Substitutions in an antibody Fv against a helix-turn-helix protein

The target is a helix-turn-helix protein from Hyphomicrobiales: MEAFKLTSPNEILEALAKRMKDRRISANLTQKELAARSGVPYASVRQLETNGKGSLLAAIKLAYALDAEDGFETLFDTKTPRSIEDVIDKPKRKRVR

The starting antibody Fv, numbered sequentially along each chain: VH: QVQLQQSDAELVKPGASVKISCKASGYNTTGFAMHWVKQKPEQGLEWIGYIRISDGKTKYNEKFKGKATLTADKSSSTAYMQLNSLTSEDSAVYFCKMRVLGYWGQGTTLTVSS VL: DIVMTQSQKFMSTSLGNRVSVTCKASQNIENMLAWFQQKPGQSPKTLIYSASNRESGVPDRFTGSGSGTDFTLTINNVQSEDLAEYFCQQTFTKSGTFGGGTKLEIK

Modelled complex:
């Protein structure tokens, strides 16, 4: 039964590290090559991939280098509609005066 | 090893259009962007924009909106840049590059001459 | 936009000498600067990333230094094959602006 897991912050961190590693490998890059292209030190790339530890800025720089920054650009958005009209036209549960 | 092979040099007249190609080989292009850069003597290198070959997403330097149009063919892993309404200011060497890999194409020299 | 300035367009030196190529950023870019070498008729090649880290296969005589706004590429023991143009590029933003370049001549 694999359908419904409550995901802890550490589990999210580990999944992000794995996805970053997988994307680096699919780009045919070593950790050293990714460090060179991102401007993040090699040791920091290794640490992020191994245990997810590092600064938020380092993670964003790596995402930029892997053309994956779109996820960070929307991360704390509530929704990304196709247009503002999609948001405006939808009825809300809240009372509008 | 990644290779970026660009189309041959072009000699064209003012007012014409040209389409420069950049074929990526030895590389999985899914989700990665191809960048285009202009190099003129004395003016250095100037970023034109990028295209993500997998889905056609583009972004342009404001200076090149209307001048350059970026397209891609996913099946051949080829990016294209069309330059319109050519003037002598468009004479330059144009490079494609993969920012992720740091590899550059060999460059395509465009000469716009009356 | 972040402006990258290489104040010297041309430099001339002799074999075995040391030269320094400078690059200034219009704002703080931390260590997010790359140095490239472009030999005549060739595409650029990466020499230095993150201001001070040598790309694989680049000789030890190439060193980068600086942070913030002021950056230097130093070439020790200049060799004949170092005849090239040297560019900096900020890697702080995705549009990655370039310096104007510095051409190195070898007497």
């Amino acid at each position: 039964m694999e359908a419904f897991k409550l995901t802890s912050p550490n589990e999210i961190l580990e999944a992000l590290a794995k996805r970053m590693k997988d994307r680096r490998i699919s780009a045919n890059l070593t950790q050293k090559e990714l460090a060179a292209r991102s401007g993040v030190p090699y040791a920091s790339v290794r640490q992020l991939e191994t245990n997810g530890k590092g600064s938020l800025l380092a993670a964003i720089k790596l995402a930029y280098a892997l053309d994956a920054e779109d996820g960070f650009e929307t991360l704390f958005d509530t929704k990304t509609p196709r247009s503002i009209e999609d948001v405006i036209d939808k009825p809300k549960r809240k009372r509008v005066r | 090893q990644v290779q970026l092979q660009q189309s041959d040099a072009e000699l064209v007249k003012p007012g014409a259009s040209v389409k420069i190609s950049c074929k990526a080989s030895g590389y999985n292009t899914t989700g990665f962007a191809m960048h285009w850069v202009k190099q003129k003597p004395e003016q250095g290198l100037e970023w034109i924009g990028y295209i993500r070959i997998s889905d056609g997403k583009t972004k342009y330097n404001e200076k090149f909106k209307g001048k350059a149009t970026l397209t891609a063919d996913k099946s051949s892993s080829t990016a294209y840049m069309q330059l319109n309404s050519l003037t002598s200011e468009d004479s330059a060497v144009y490079f494609c590059k993969m920012r992720v890999l740091g590899y550059w194409g060999q460059g395509t020299t465009l000469t716009v001459s009356s | 936009d972040i402006v990258m300035t290489q104040s010297q367009k041309f430099m001339s030196t002799s074999l075995g000498n040391r030269v320094s190529v400078t690059c200034k950023a219009s704002q703080n870019i931390e260590n997010m600067l790359a140095w490239f070498q472009q030999k005549p008729g060739q595409s650029p090649k990466t020499l230095i990333y993150s201001a001070s880290n040598r790309e694989s296969g680049v000789p030890d005589r190439f060193t980068g230094s600086g942070s913030g706004t002021d950056f230097t590429l130093t070439i020790n023991n200049v060799q004949s094959e170092d005849l090239a143009e040297y560019f900096c590029q900020q890697t702080f933003t995705k549009s990655g602006t370039f310096g104007g370049g510095t051409k190195l001549e070898i007497k």

All structures and binding changes here come from computer prediction, not from laboratory measurement.

1. Problem: What does heavy-chain L101F, in CDR-H3, do to the starting design? Solution: It is predicted to improve binding and is carried forward. Leu101 packed against target Leu29 and made a backbone hydrogen bond to target Arg37. Phe101 gives up both and rests on target Ala27, which heavy-chain Tyr27 no longer touches. A flat ring may be a good cover for this small, nonpolar helix residue.

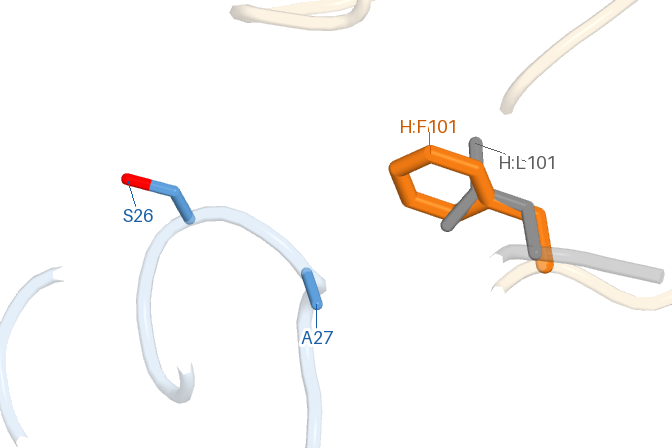
Heavy-chain L101F near target Ser26 and Ala27, with the old binder laid onto the new pose, the old side chain gray, the new one orange and target residues blue. Only one of the repeated predictions is pictured each time, with dashes for its possible hydrogen bonds; the discussion ignores those that don't recur across predictions.

2. Problem: How does a mutant with heavy-chain Y27I and F32Q (CDR-H1) and light-chain F92L (CDR-L3) fare? Solution: It comes out behind in the prediction and is dropped. Phe32 lay against target Arg23, Ser26, Ala27 and Leu66, whereas polar Gln32 only grazes the area. Ile27 loses the tyrosine's hydrogen bond and packing with target Asn28, and position 92 stays marginal. The lost phenyl ring is a plausible cause, though the substitutions are not separated.

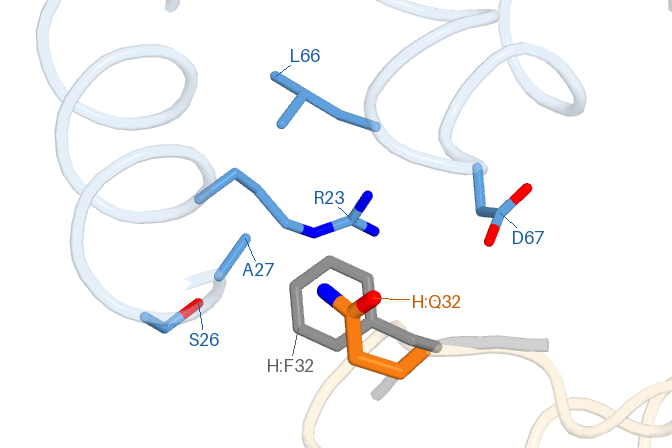
Heavy-chain F32Q with target Arg23, Ser26, Ala27, Leu66 and Asp67.

3. Problem: What follows from heavy-chain Y27R alone? Solution: Predicted binding is essentially unchanged, and Tyr27 stays. Arg27 makes no lasting contact, so the tyrosine's hydrogen bond and packing with Asn28, in a target loop, appear dispensable.

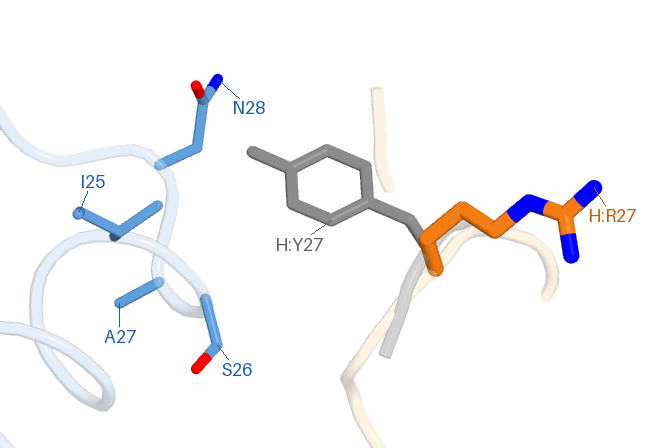
Heavy-chain Y27R with target Ile25, Ser26, Ala27 and Asn28.

4. Problem: What is the effect of heavy-chain T58W in CDR-H2? Solution: The mutant comes out level in the prediction and is not kept. Neither threonine nor tryptophan settles against the target, so the extra bulk presumably has nothing to bury. Heavy-chain Val100 picks up packing on target Ala27, without evident benefit.

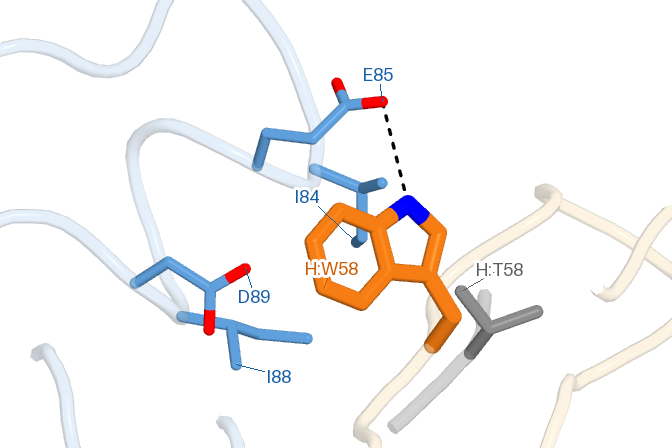
Heavy-chain T58W with target Ile84, Glu85, Ile88 and Asp89.

5. Problem: What happens with heavy-chain F32V and T58N plus light-chain F92S? Solution: The combination is predicted to impair binding and is discarded. Val32 loses the ring's packing and only brushes target Asp67. Position 58 still has no steady partner, and position 92 still just skims target Tyr64. Suspicion again falls on position 32, where valine is nonpolar but probably too short.

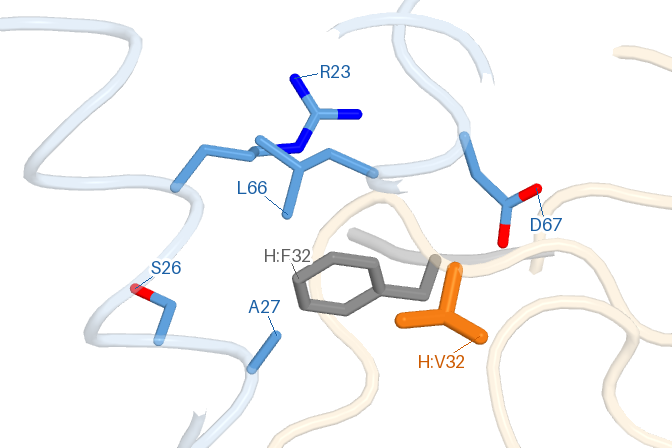
Heavy-chain F32V with target Arg23, Ser26, Ala27, Leu66 and Asp67.

6. Problem: How does heavy-chain A33L, in CDR-H1, compare with the best design so far? Solution: It comes out ahead in the prediction and is adopted. Leu33 keeps the alanine's backbone hydrogen bond to Asp67, in a target loop, and adds side-chain packing there. Nearby, heavy-chain Arg99 loses its salt bridge to Asp67 and its hydrogen bond to the target Tyr64 backbone, while light-chain Lys94 gains a bond to that backbone. A closer fit around Asp67 seems to outweigh the lost charge pair.

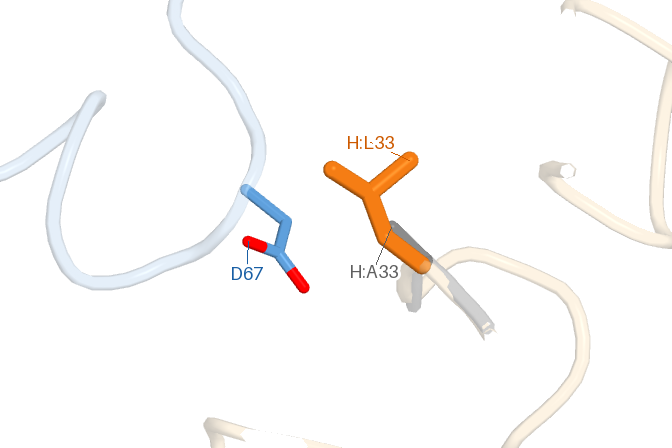
Heavy-chain A33L with target Asp67.

7. Problem: What comes of heavy-chain L33I and R99F (CDR-H3) with light-chain framework Y49V? Solution: The mutant falls far behind in the prediction and is set aside. Ile33 retains the leucine's contacts with target Asp67, and Phe99, like the arginine, hardly reaches the target. Tyr49 packed on target Arg37, while the smaller Val49 meets Ala36 instead. Uncovering Arg37 or removing a positive charge may matter, but the contacts do not explain so large a drop.

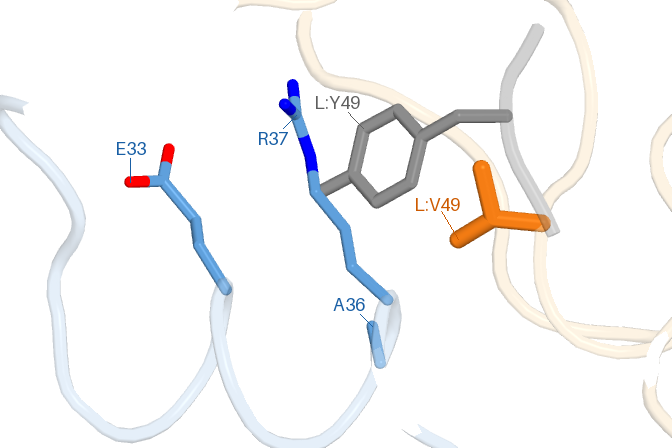
Light-chain Y49V with target Glu33, Ala36 and Arg37.

8. Problem: What does light-chain N53Y do in CDR-L2? Solution: It leaves predicted binding about where it was, so Asn53 remains. The tyrosine packs on target Ala36, which the asparagine only grazed. This added contact appears to be worth little by itself.

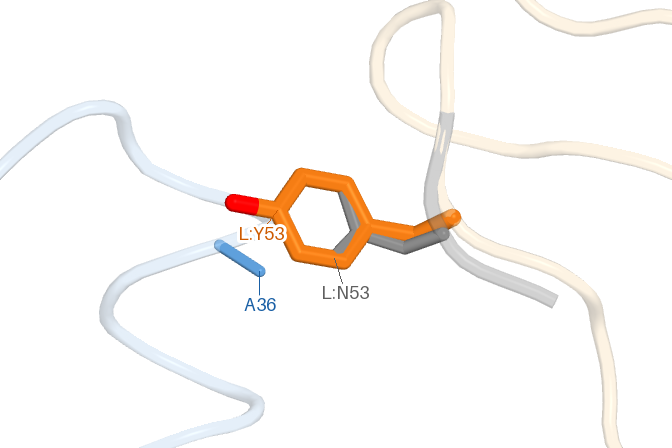
Light-chain N53Y with target Ala36.

9. Problem: How does light-chain K94W, in CDR-L3, turn out? Solution: It is predicted to impair binding, and Lys94 is retained. The lysine formed salt bridges with target Asp67 and Glu69, and both hydrogen-bonded to and packed on target Tyr64. Tryptophan keeps only the packing. A flexible, positive side chain likely suits this acidic patch better, and a new bridge from heavy-chain Lys59 to target Glu73 does not make up the difference.

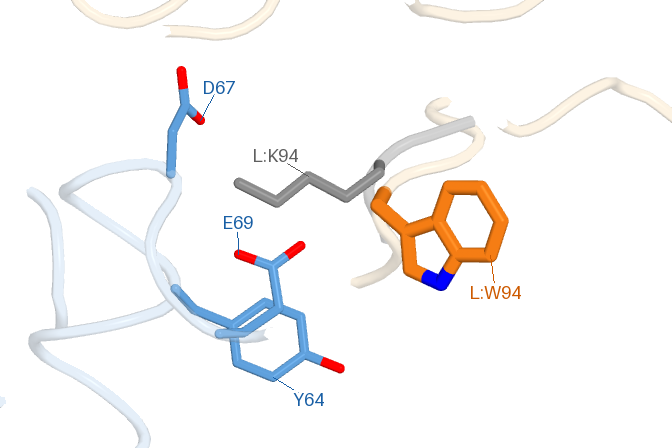
Light-chain K94W with target Tyr64, Asp67 and Glu69.

10. Problem: What is the result of heavy-chain Y27L and R52L (CDR-H2) with light-chain E55D (CDR-L2)? Solution: The prediction puts this mutant behind, and it is dropped. Leu52 cannot form the arginine's salt bridge to target Asp70, and the shorter Asp55 loses the glutamate's bridge to target Arg37. Light-chain Lys94 also releases target Asp67, which heavy-chain Arg99 takes up. Position 27 is marginal before and after. Disturbed charge pairing may be responsible, but no single substitution can be blamed.

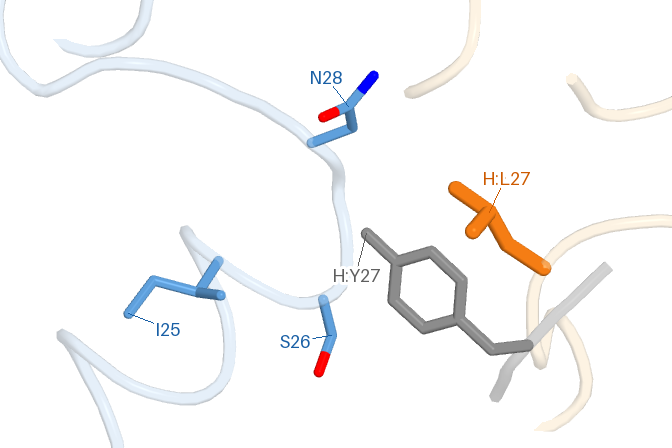
Heavy-chain Y27L with target Ile25, Ser26 and Asn28.

11. Problem: Where do heavy-chain G31L (CDR-H1), L33P and R52Y leave the design? Solution: Predicted binding holds about steady, and the mutant is not adopted. Leu31 keeps the glycine's backbone hydrogen bond to target Arg23 and adds packing. Pro33 still packs on target Asp67 but has no amide hydrogen to donate. Heavy-chain positions 52 and 57 lose their salt bridges to target Asp70, while heavy-chain His35 and Tyr50 gain hydrogen bonds to Asp67 and Asp70, respectively. The gains and losses may cancel.

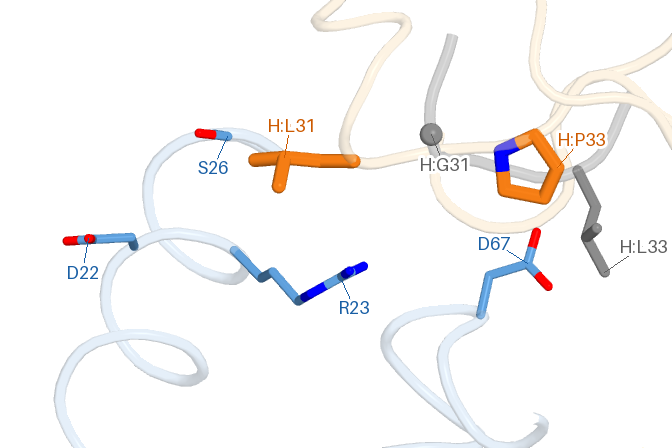
Heavy-chain G31L and L33P with target Asp22, Arg23, Ser26 and Asp67.

12. Problem: What does heavy-chain L33N do? Solution: Binding is predicted to suffer, so Leu33 stays. Asn33 packs on target Asp67 and hydrogen-bonds to it, backbone included. However, heavy-chain Phe32 loses its packing on target Leu66 and Asp67, and light-chain Lys94 loses a hydrogen bond to target Tyr64. The polar side chain may unsettle its neighbors, and its bonds may not repay the cost of shedding water.

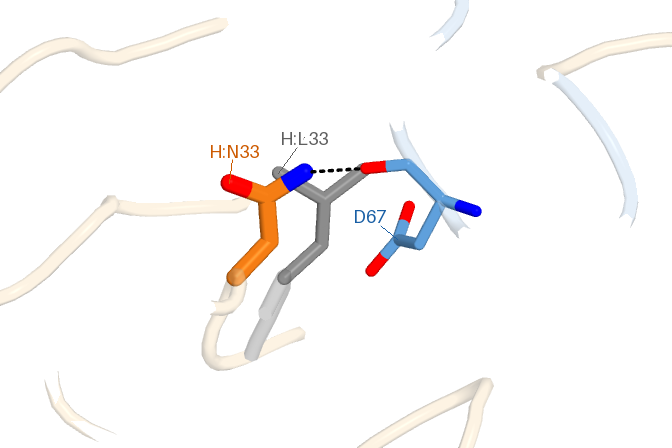
Heavy-chain L33N with target Asp67, the old binder laid onto the new pose.

13. Problem: How does heavy-chain F32I fare alone? Solution: It is predicted to impair binding severely and is rejected. Phe32 spanned target Arg23, Ser26, Ala27, Leu66 and Asp67. Ile32 holds none of them, and the pose shifts. This lone substitution suggests that nonpolar character is not enough here, and that the ring's breadth and flatness matter.

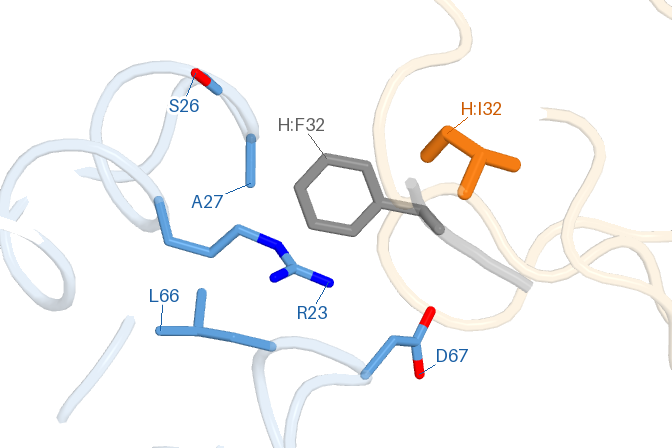
Heavy-chain F32I with target Arg23, Ser26, Ala27, Leu66 and Asp67.

14. Problem: What happens when heavy-chain G31L and G102D (CDR-H3) join light-chain N53Y? Solution: The mutant comes out ahead in the prediction, and all three are carried forward. Asp102 forms a salt bridge with target Arg37, where glycine had no steady contact. Leu31 keeps the backbone bond to target Arg23, Tyr53 packs on target Ala36, and heavy-chain Asn28 now meets target Ser26. N53Y alone was neutral, which makes the new charge pair a tempting explanation, but neither heavy-chain substitution is isolated.

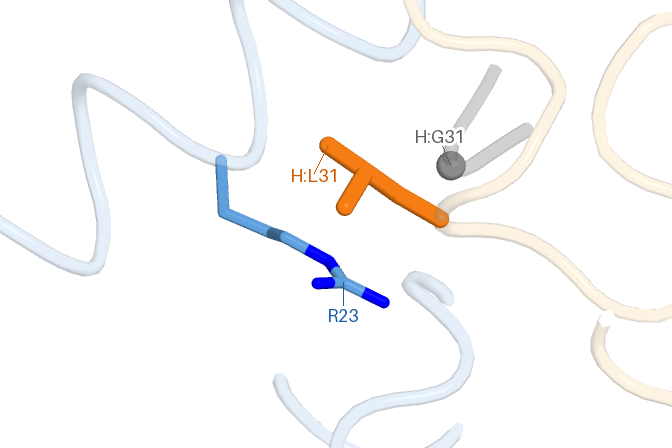
Heavy-chain G31L with target Arg23.

15. Problem: What does the reversion heavy-chain L33A do to the best design so far? Solution: It lands far behind in the prediction, and Leu33 is kept. Ala33 preserves the backbone hydrogen bond to target Asp67 but loses the packing. Heavy-chain Arg99 regains its bonds to target Tyr64 and Asp67, and light-chain Lys94 loses its bond to the Tyr64 backbone. This largely mirrors mutant 6 and supports a role for the leucine's bulk.

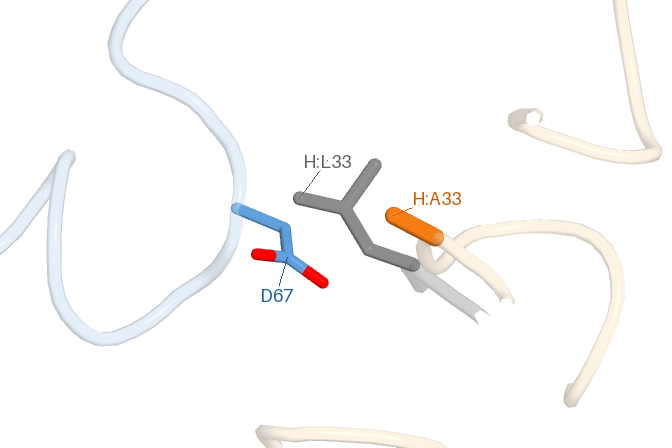
Heavy-chain L33A with target Asp67.

16. Problem: What is the effect of light-chain E55Q? Solution: It makes no real difference to predicted binding, and Glu55 stays. Neutral Gln55 loses the salt bridge to target Arg37, and the bridge from heavy-chain Asp102 disappears too. Heavy-chain Arg99 and Val100 form backbone hydrogen bonds to Arg37 instead. The salt bridges thus look replaceable, a reason for caution in crediting Asp102 in mutant 14.

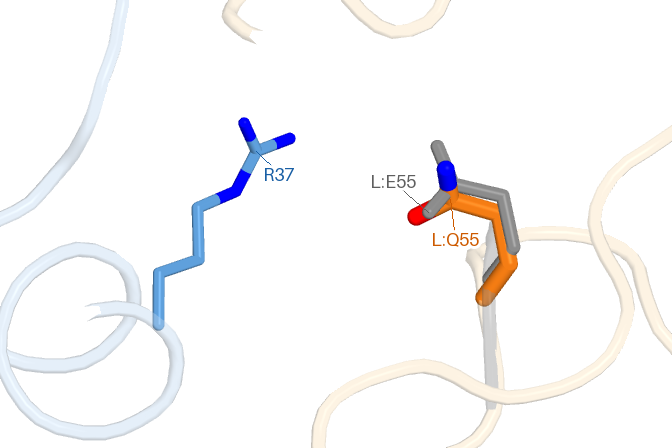
Light-chain E55Q with target Arg37.

The best design overall is mutant 14, with heavy-chain G31L, A33L, L101F and G102D and light-chain N53Y. It comes out far ahead of the start in the prediction, with a confidently modelled interface.

Its sequence: VH: QVQLQQSDAELVKPGASVKISCKASGYNTTLFLMHWVKQKPEQGLEWIGYIRISDGKTKYNEKFKGKATLTADKSSSTAYMQLNSLTSEDSAVYFCKMRVFDYWGQGTTLTVSS VL: DIVMTQSQKFMSTSLGNRVSVTCKASQNIENMLAWFQQKPGQSPKTLIYSASYRESGVPDRFTGSGSGTDFTLTINNVQSEDLAEYFCQQTFTKSGTFGGGTKLEIK

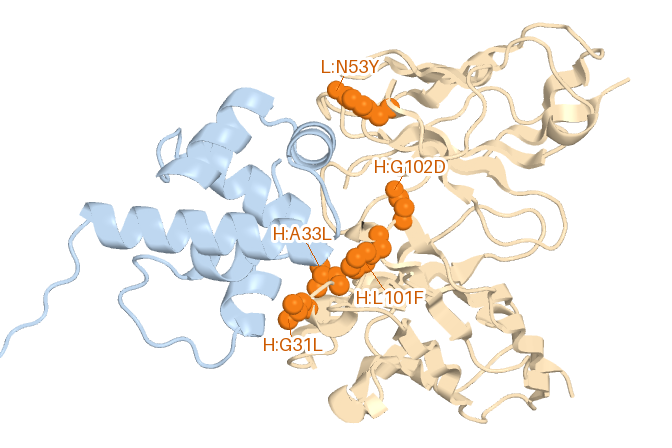
The whole final complex, with the target pale blue, the binder pale orange and side chains that differ from the start as orange spheres.

For this target, the predictions favor aromatic rings over the surface formed by Arg23, Ser26, Ala27 and Leu66, supplied by heavy-chain Phe32 and, at Ala27, Phe101. They favor leucine at heavy-chain 33, packing on target Asp67 while its backbone hydrogen-bonds there, and lysine at light-chain 94, pairing with target Asp67 and Glu69.

The evidence is weaker for positive side chains at heavy-chain 52 and 57 facing target Asp70, and for light-chain Tyr49 against target Arg37. Acidic partners for Arg37 fit but appear optional. Substitutions at heavy-chain 27 and 58 and light-chain 53 changed little on their own.

The predictions argue against replacing the ring at heavy-chain 32 with a smaller side chain, putting alanine or asparagine at heavy-chain 33, or trading the charge at light-chain 94 for aromatic bulk. They also discourage adding hydrogen bonds at the expense of the packing around target Leu66 and Asp67.